# Mutations in a nanobody directed at a fission yeast acyl-CoA-binding protein

The target was the putative acyl-CoA-binding protein of Schizosaccharomyces pombe: MSSTFEQAAADVKELKETPNSDELLKLYALFKQATVGDNNTEKPGLLDLKGKFKWNAWEELKGKSKEDAASEYISFVDELKTKYGMK

The starting binder was a 124-residue nanobody (VHH): QVQLVESGGGLVQAGGSLRLSCAASGFTVSDYKMGWYRQAPGKQRELVAAINSEGNTDYGDSVKGRFTISRGNAKNTVYLQMNSLSVEDTAVYYCARIDDRYRGGYPAYIKIYWGQGTQVTVSS

The target site comprised helical residues Ser21, Asp22, Leu25, Lys26, Ala29 and Leu30, a loop carrying Gly45, Leu46 and Leu47, and a further helical stretch presenting Leu49, Lys50, Lys52, Phe53, Asn56, Ala57, Glu60 and Leu61. Numbering runs sequentially along each chain and follows no antibody scheme.

All structures and outcomes were computational predictions, untested by experiment. Each candidate was compared with the parent sequence, meaning the best design at that point. The starting nanobody could not be placed reliably on the target.

## 1. Glutamate 54 to aspartate

Mutating glutamate 54 to aspartate in CDR2 was predicted to make binding no different. The side chain became shorter but kept its charge, and the binder still lacked a dependable pose, leaving no contacts to interpret. The starting design remained the parent sequence.

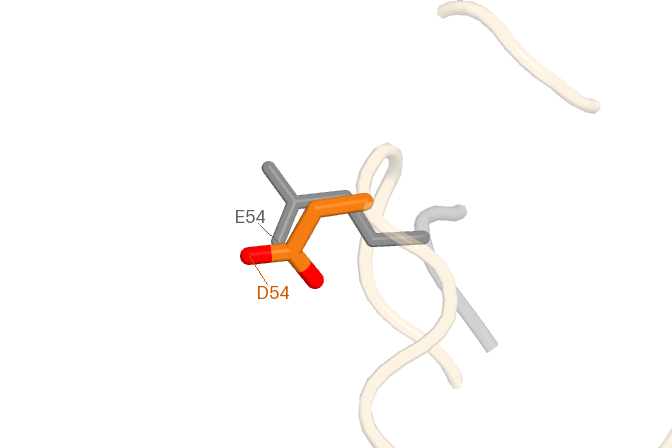
Glutamate 54 (gray) to aspartate (orange), with no target residue, otherwise shown in blue, near enough to draw. Only one of the repeated predictions is pictured each time, with dashes for its possible hydrogen bonds; the text follows the consensus of the predictions, so the two can differ.

## 2. Arginine 101 to asparagine

The modelled interaction benefited from changing arginine 101 to asparagine in CDR3. A credible pose emerged, with Asn101 lightly touching target Lys52 and Phe53. Removing a long, positive side chain near that lysine may have relieved repulsion, although there was no reliable earlier pose for comparison. The mutation was carried forward.

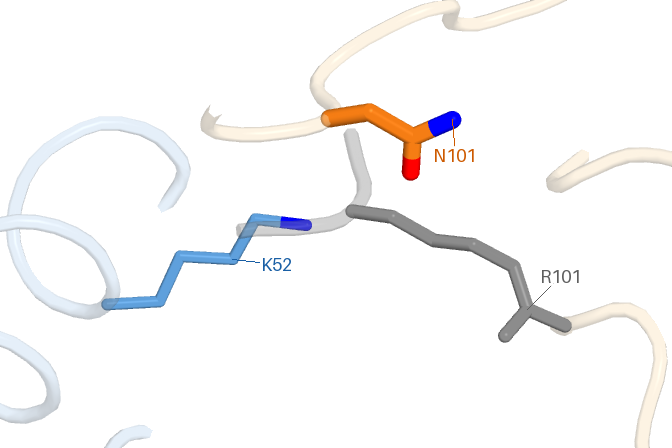
Arginine 101 to asparagine, with target Lys52.

## 3. Proline 107 to glycine

After mutation of proline 107 to glycine in CDR3, the binder showed a predicted gain in affinity over the parent sequence. The proline had rested against target Ser21, whereas the glycine only grazed target Asp22. Elsewhere, binder Tyr102 gained a hydrogen bond to target Glu60, and binder Tyr106 settled against target Lys26 and Ala57. Freeing the backbone from the proline ring probably helped the loop seat both tyrosines. The mutation was retained alongside Asn101.

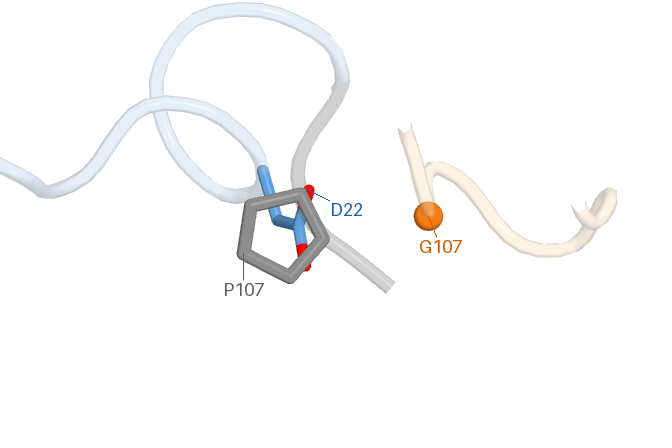
Proline 107 to glycine near target Asp22, with the old binder superimposed on the new pose.

## 4. Tyrosine 109 to phenylalanine

The tyrosine 109 to phenylalanine mutation in CDR3 left predicted affinity about the same. Either ring made only marginal contact with target Phe53, suggesting that the hydroxyl group contributed little. The parent sequence was kept.

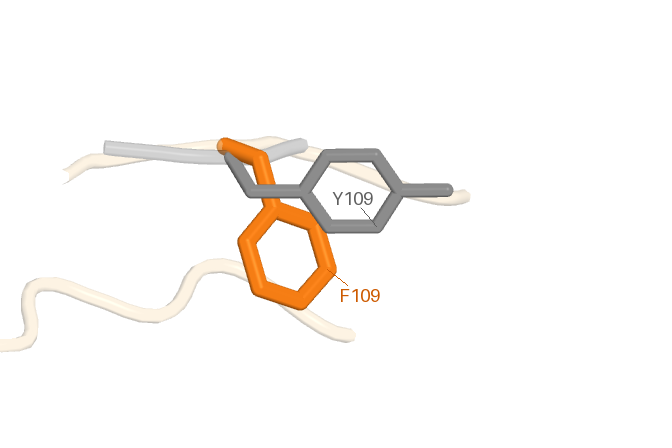
Tyrosine 109 to phenylalanine, with no target residue close enough to show.

## 5. Asparagine 56 to phenylalanine

The candidate with binder asparagine 56 changed to phenylalanine was expected to bind about as well as the parent sequence. Both CDR2 side chains merely brushed target Leu46, so the ring found no substantial hydrophobic contact. Binder Asp100 lost its packing against target Lys52 at no evident cost. The mutation was not adopted.

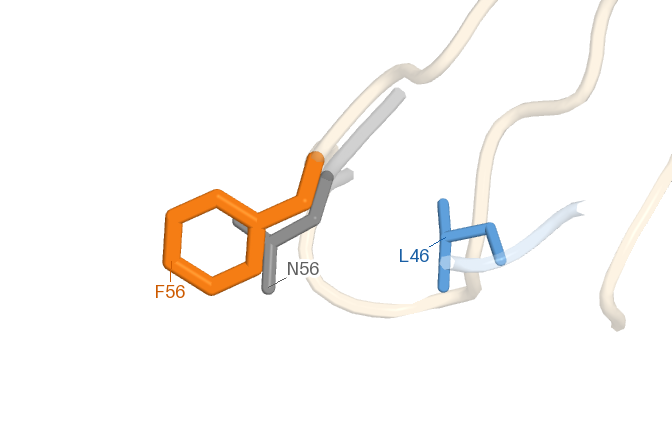
Binder asparagine 56 to phenylalanine, with target Leu46.

## 6. Tyrosine 106 to tryptophan

For tyrosine 106 to tryptophan in CDR3, the computed effect on binding was neutral. The tyrosine had lain against target Lys26 and Ala57; the larger indole kept Lys26 but exchanged Ala57 for Ala29 and Leu61. Binder Tyr102 also stopped packing against target Glu60. These gains and losses may have offset each other, and Tyr106 stayed.

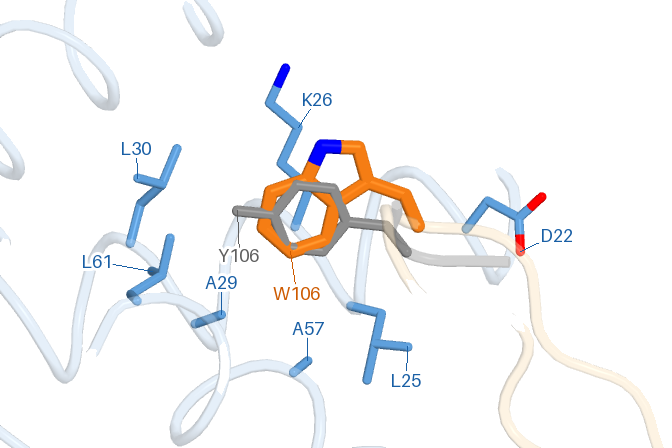
Tyrosine 106 to tryptophan among target residues including Lys26, Ala29, Ala57 and Leu61.

## 7. Glycine 104 to lysine

Mutating glycine 104 to lysine in CDR3 was predicted to make binding weaker. A faint contact with target Glu60 gave way to one with target Asp22. Binder Asp58, Asn101 and Tyr106 gained contacts with target Gly45, Lys52 and Asp22, respectively, but binder Tyr102 lost its packing against target Asn56 and Ala57 and its hydrogen bond to Glu60. Glycine may have permitted a loop shape that held this tyrosine in place. The candidate was dropped.

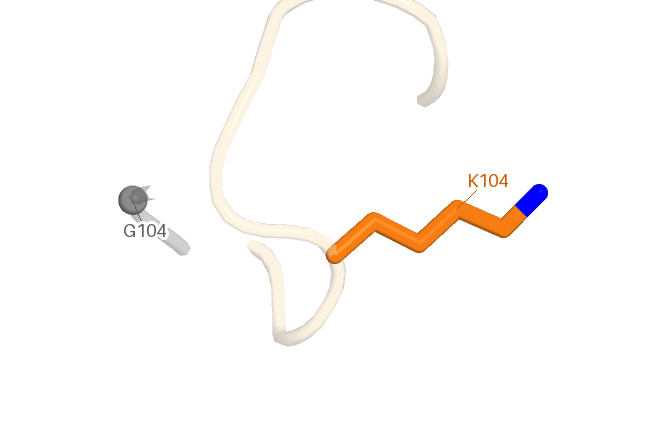
Glycine 104 to lysine, with the old binder superimposed on the new pose and no target residue near enough to draw.

## 8. Asparagine 56 to valine

The modelled interaction was essentially unaffected by changing binder asparagine 56 to valine. The branched, nonpolar side chain packed against target Leu46, which asparagine had only skimmed. The closer contact brought no clear advantage, and the parent sequence stood.

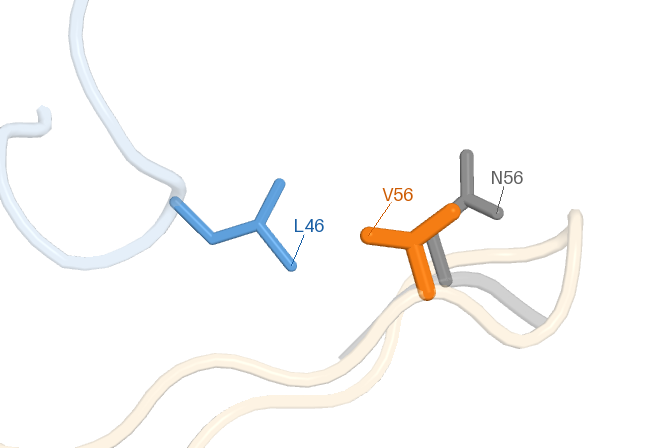
Binder asparagine 56 to valine, with target Leu46.

## 9. Asparagine 56 to isoleucine

After mutation of binder asparagine 56 to isoleucine, predicted affinity was on a par with the parent sequence. Contact with target Leu46 remained slight. Binder Lys33 came close to target Lys52, but this pairing of positive charges carried no apparent net penalty. Asparagine was kept.

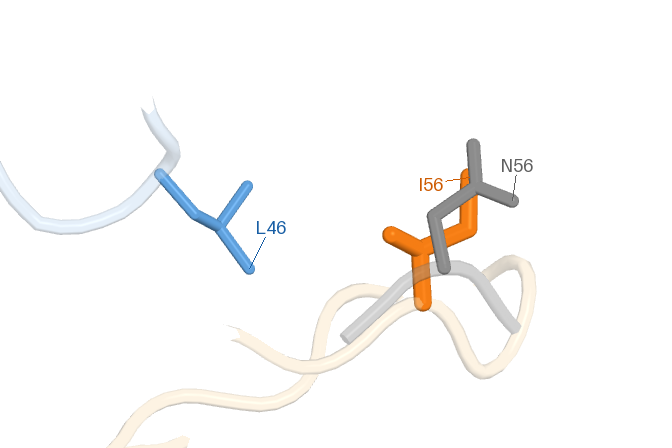
Binder asparagine 56 to isoleucine, with target Leu46.

## 10. Alanine 108 to glycine

The alanine 108 to glycine mutation in CDR3 compromised predicted affinity. Alanine had packed against target Phe53, whereas glycine scarcely reached Phe53 or Asp22. Binder Tyr102 traded its hydrogen bond to target Glu60 for bonds to the backbone of target Asn56 and Ala57. Binder Tyr106 gained a hydrogen bond to target Lys26 but lost its packing against Ala57. Removing the methyl group probably cost hydrophobic contact and loosened the loop. The mutation was discarded.

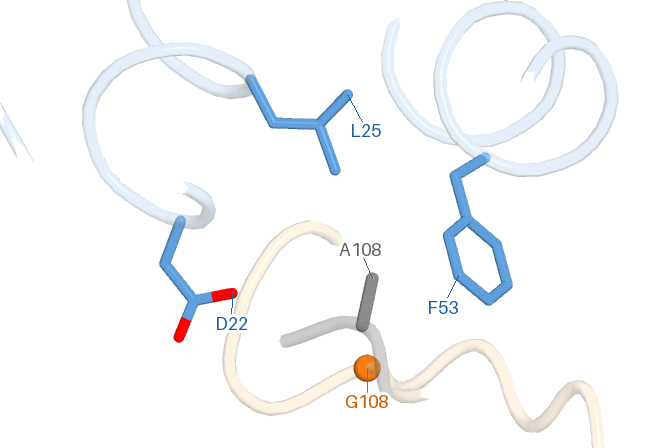
Alanine 108 to glycine, with target Asp22, Leu25 and Phe53.

## 11. Asparagine 52 to aspartate

For binder asparagine 52 to aspartate in CDR2, the binding prediction was neutral. The two similarly shaped side chains both sat against target Leu46. Binder Tyr106 gained contact with target Leu25, while binder Asp100 lost its packing against target Lys52 and binder Tyr102 its hydrogen bond to target Glu60. Losing that bond was therefore not always accompanied by a penalty. The parent sequence was unchanged.

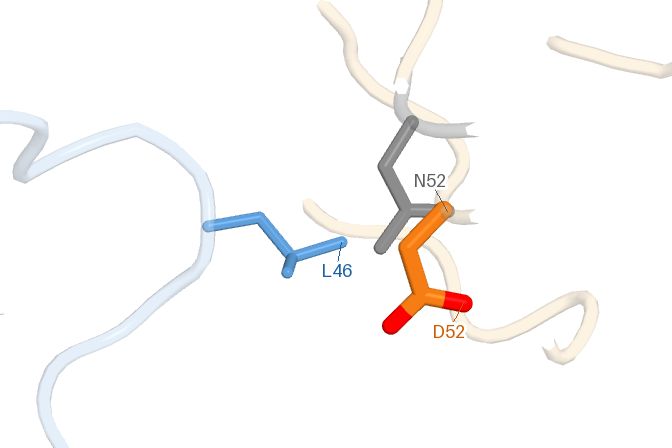
Binder asparagine 52 to aspartate, with target Leu46.

## 12. Aspartate 100 to glutamine

Mutating aspartate 100 to glutamine in CDR3 was expected to weaken binding. Aspartate had packed against target Leu49 and Lys52, forming a salt bridge and a backbone hydrogen bond with the lysine. Neutral glutamine instead hydrogen-bonded to the backbone of target Leu49 and lay against Leu49 and Phe53.

Binder Tyr102 gained a hydrogen bond to target Asn56 but lost its packing there and on Ala57, along with its bond to Glu60. Binder Asp58 and Tyr106 picked up target Gly45 and Leu25, respectively. The lost charge pair and tyrosine contacts plausibly outweighed these additions, and Asp100 was retained.

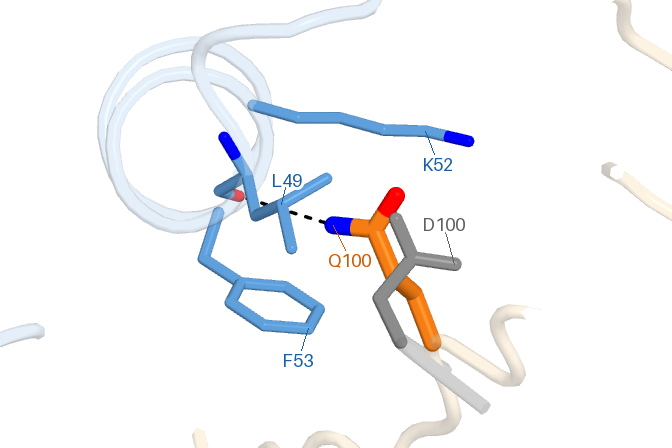
Aspartate 100 to glutamine, with target Leu49, Lys52 and Phe53.

## 13. Tyrosine 102 to valine

The modelled interaction suffered on changing tyrosine 102 to valine in CDR3. Tyrosine had spanned target Leu25, Phe53, Asn56, Ala57 and Glu60, hydrogen-bonding to the last. Valine reached only target Lys52, Phe53 and Asn56, and binder Lys33 approached the like-charged target Lys52. A short side chain without a hydroxyl apparently could not cover this helical surface. The candidate was set aside.

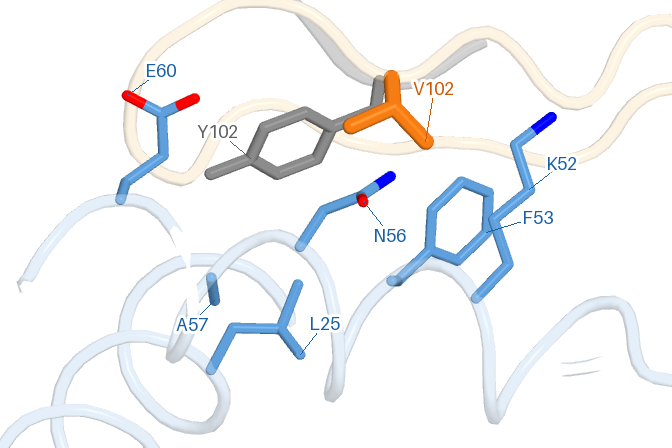
Tyrosine 102 to valine, with target Leu25, Lys52, Phe53, Asn56, Ala57 and Glu60.

## 14. Threonine 57 to tryptophan

After mutation of threonine 57 to tryptophan in CDR2, computed affinity roughly matched that of the parent sequence. Despite its size, tryptophan made the same glancing contact with target Leu46. Binder Tyr106 gained packing against target Leu25, and binder Asp100 lost packing against target Lys52. The mutation was not carried forward.

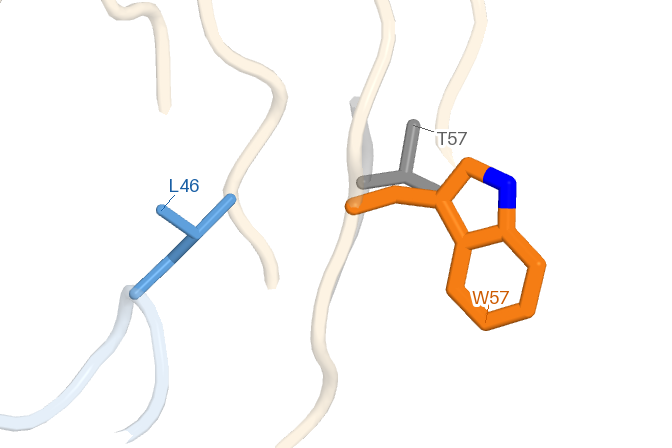
Threonine 57 to tryptophan, with target Leu46.

## 15. Asparagine 56 to tryptophan

Mutation of binder asparagine 56 to tryptophan severely compromised predicted affinity. Asparagine had lightly touched target Leu46; with tryptophan, the binder could no longer be placed with confidence. Since phenylalanine, valine and isoleucine were tolerated, the indole may have exceeded the available space, but no contacts were available to confirm this. The parent sequence was kept.

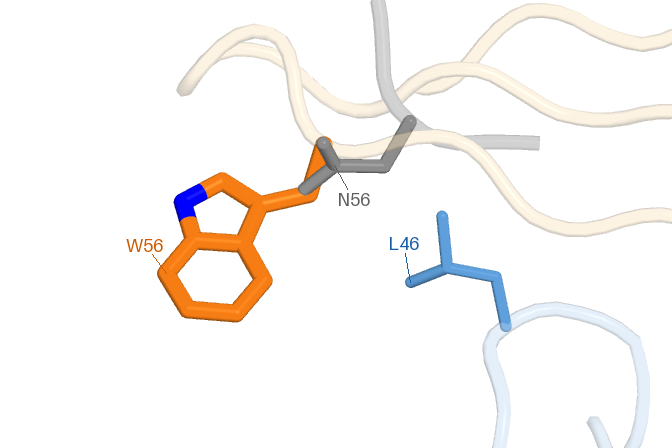
Binder asparagine 56 to tryptophan, with target Leu46.

## 16. Alanine 108 to methionine

The alanine 108 to methionine candidate was predicted to bind far more tightly than the parent sequence. Where alanine had packed only against target Phe53, methionine engaged Ser21, Leu25 and Phe53 and made a backbone hydrogen bond with Asp22. Binder Tyr106 also gained contact with target Leu25. Together with the loss seen for glycine, this suggested that the position rewarded a nonpolar side chain long enough to bridge the two helical stretches. The mutation was adopted.

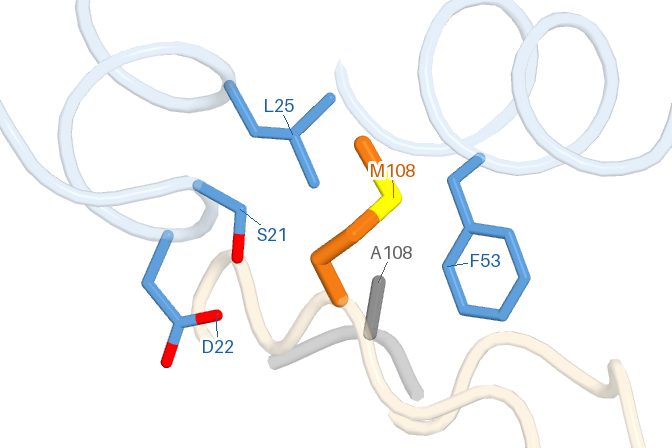
Alanine 108 to methionine, with target Ser21, Asp22, Leu25 and Phe53.

## The resulting design and the target's preferences

The best design combined arginine 101 to asparagine, proline 107 to glycine and alanine 108 to methionine: QVQLVESGGGLVQAGGSLRLSCAASGFTVSDYKMGWYRQAPGKQRELVAAINSEGNTDYGDSVKGRFTISRGNAKNTVYLQMNSLSVEDTAVYYCARIDDNYRGGYGMYIKIYWGQGTQVTVSS

Its interface was modelled with confidence, and its predicted binding was far better than that of the starting nanobody.

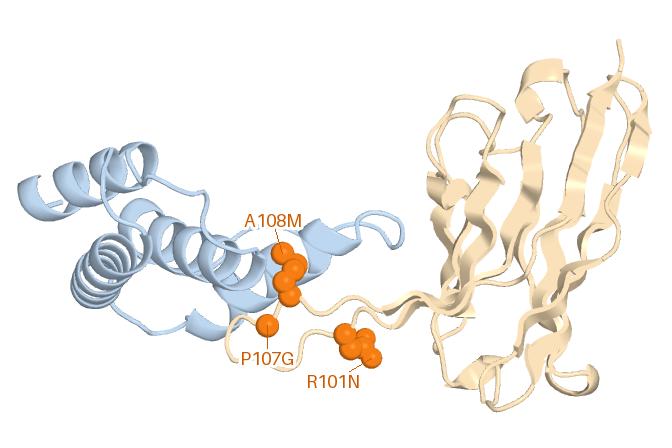
The whole final complex, with the target in pale blue, the binder in pale orange and side chains that differ from the start as orange spheres.

The predictions favored a CDR3 that covered the hydrophobic surface around target Leu25, Leu49 and Phe53. On the binder, this meant a long, flexible, nonpolar side chain at 108, tyrosine at 102 reaching target Glu60, and an aromatic ring at 106, where tyrosine and tryptophan performed alike. Binder Ile98 and Ile110 covered target Leu49 but were never varied. Beside target Lys52, the preferred binder residues were a negatively charged aspartate at 100 and a small, neutral hydrogen-bonding residue at 101. Glycines at binder positions 104 and 107 appeared to let the loop fit.

The target's Leu46 and Leu47 loop was contacted by binder Lys33, Asn52, Asp58 and framework Leu47, and none of the CDR2 mutations improved predicted binding. The binder changes that the predictions disfavored were shrinking residues 102 or 108, replacing the acid at 100 with glutamine, placing long positive side chains at 101 or 104, keeping proline at 107, and introducing tryptophan at 56.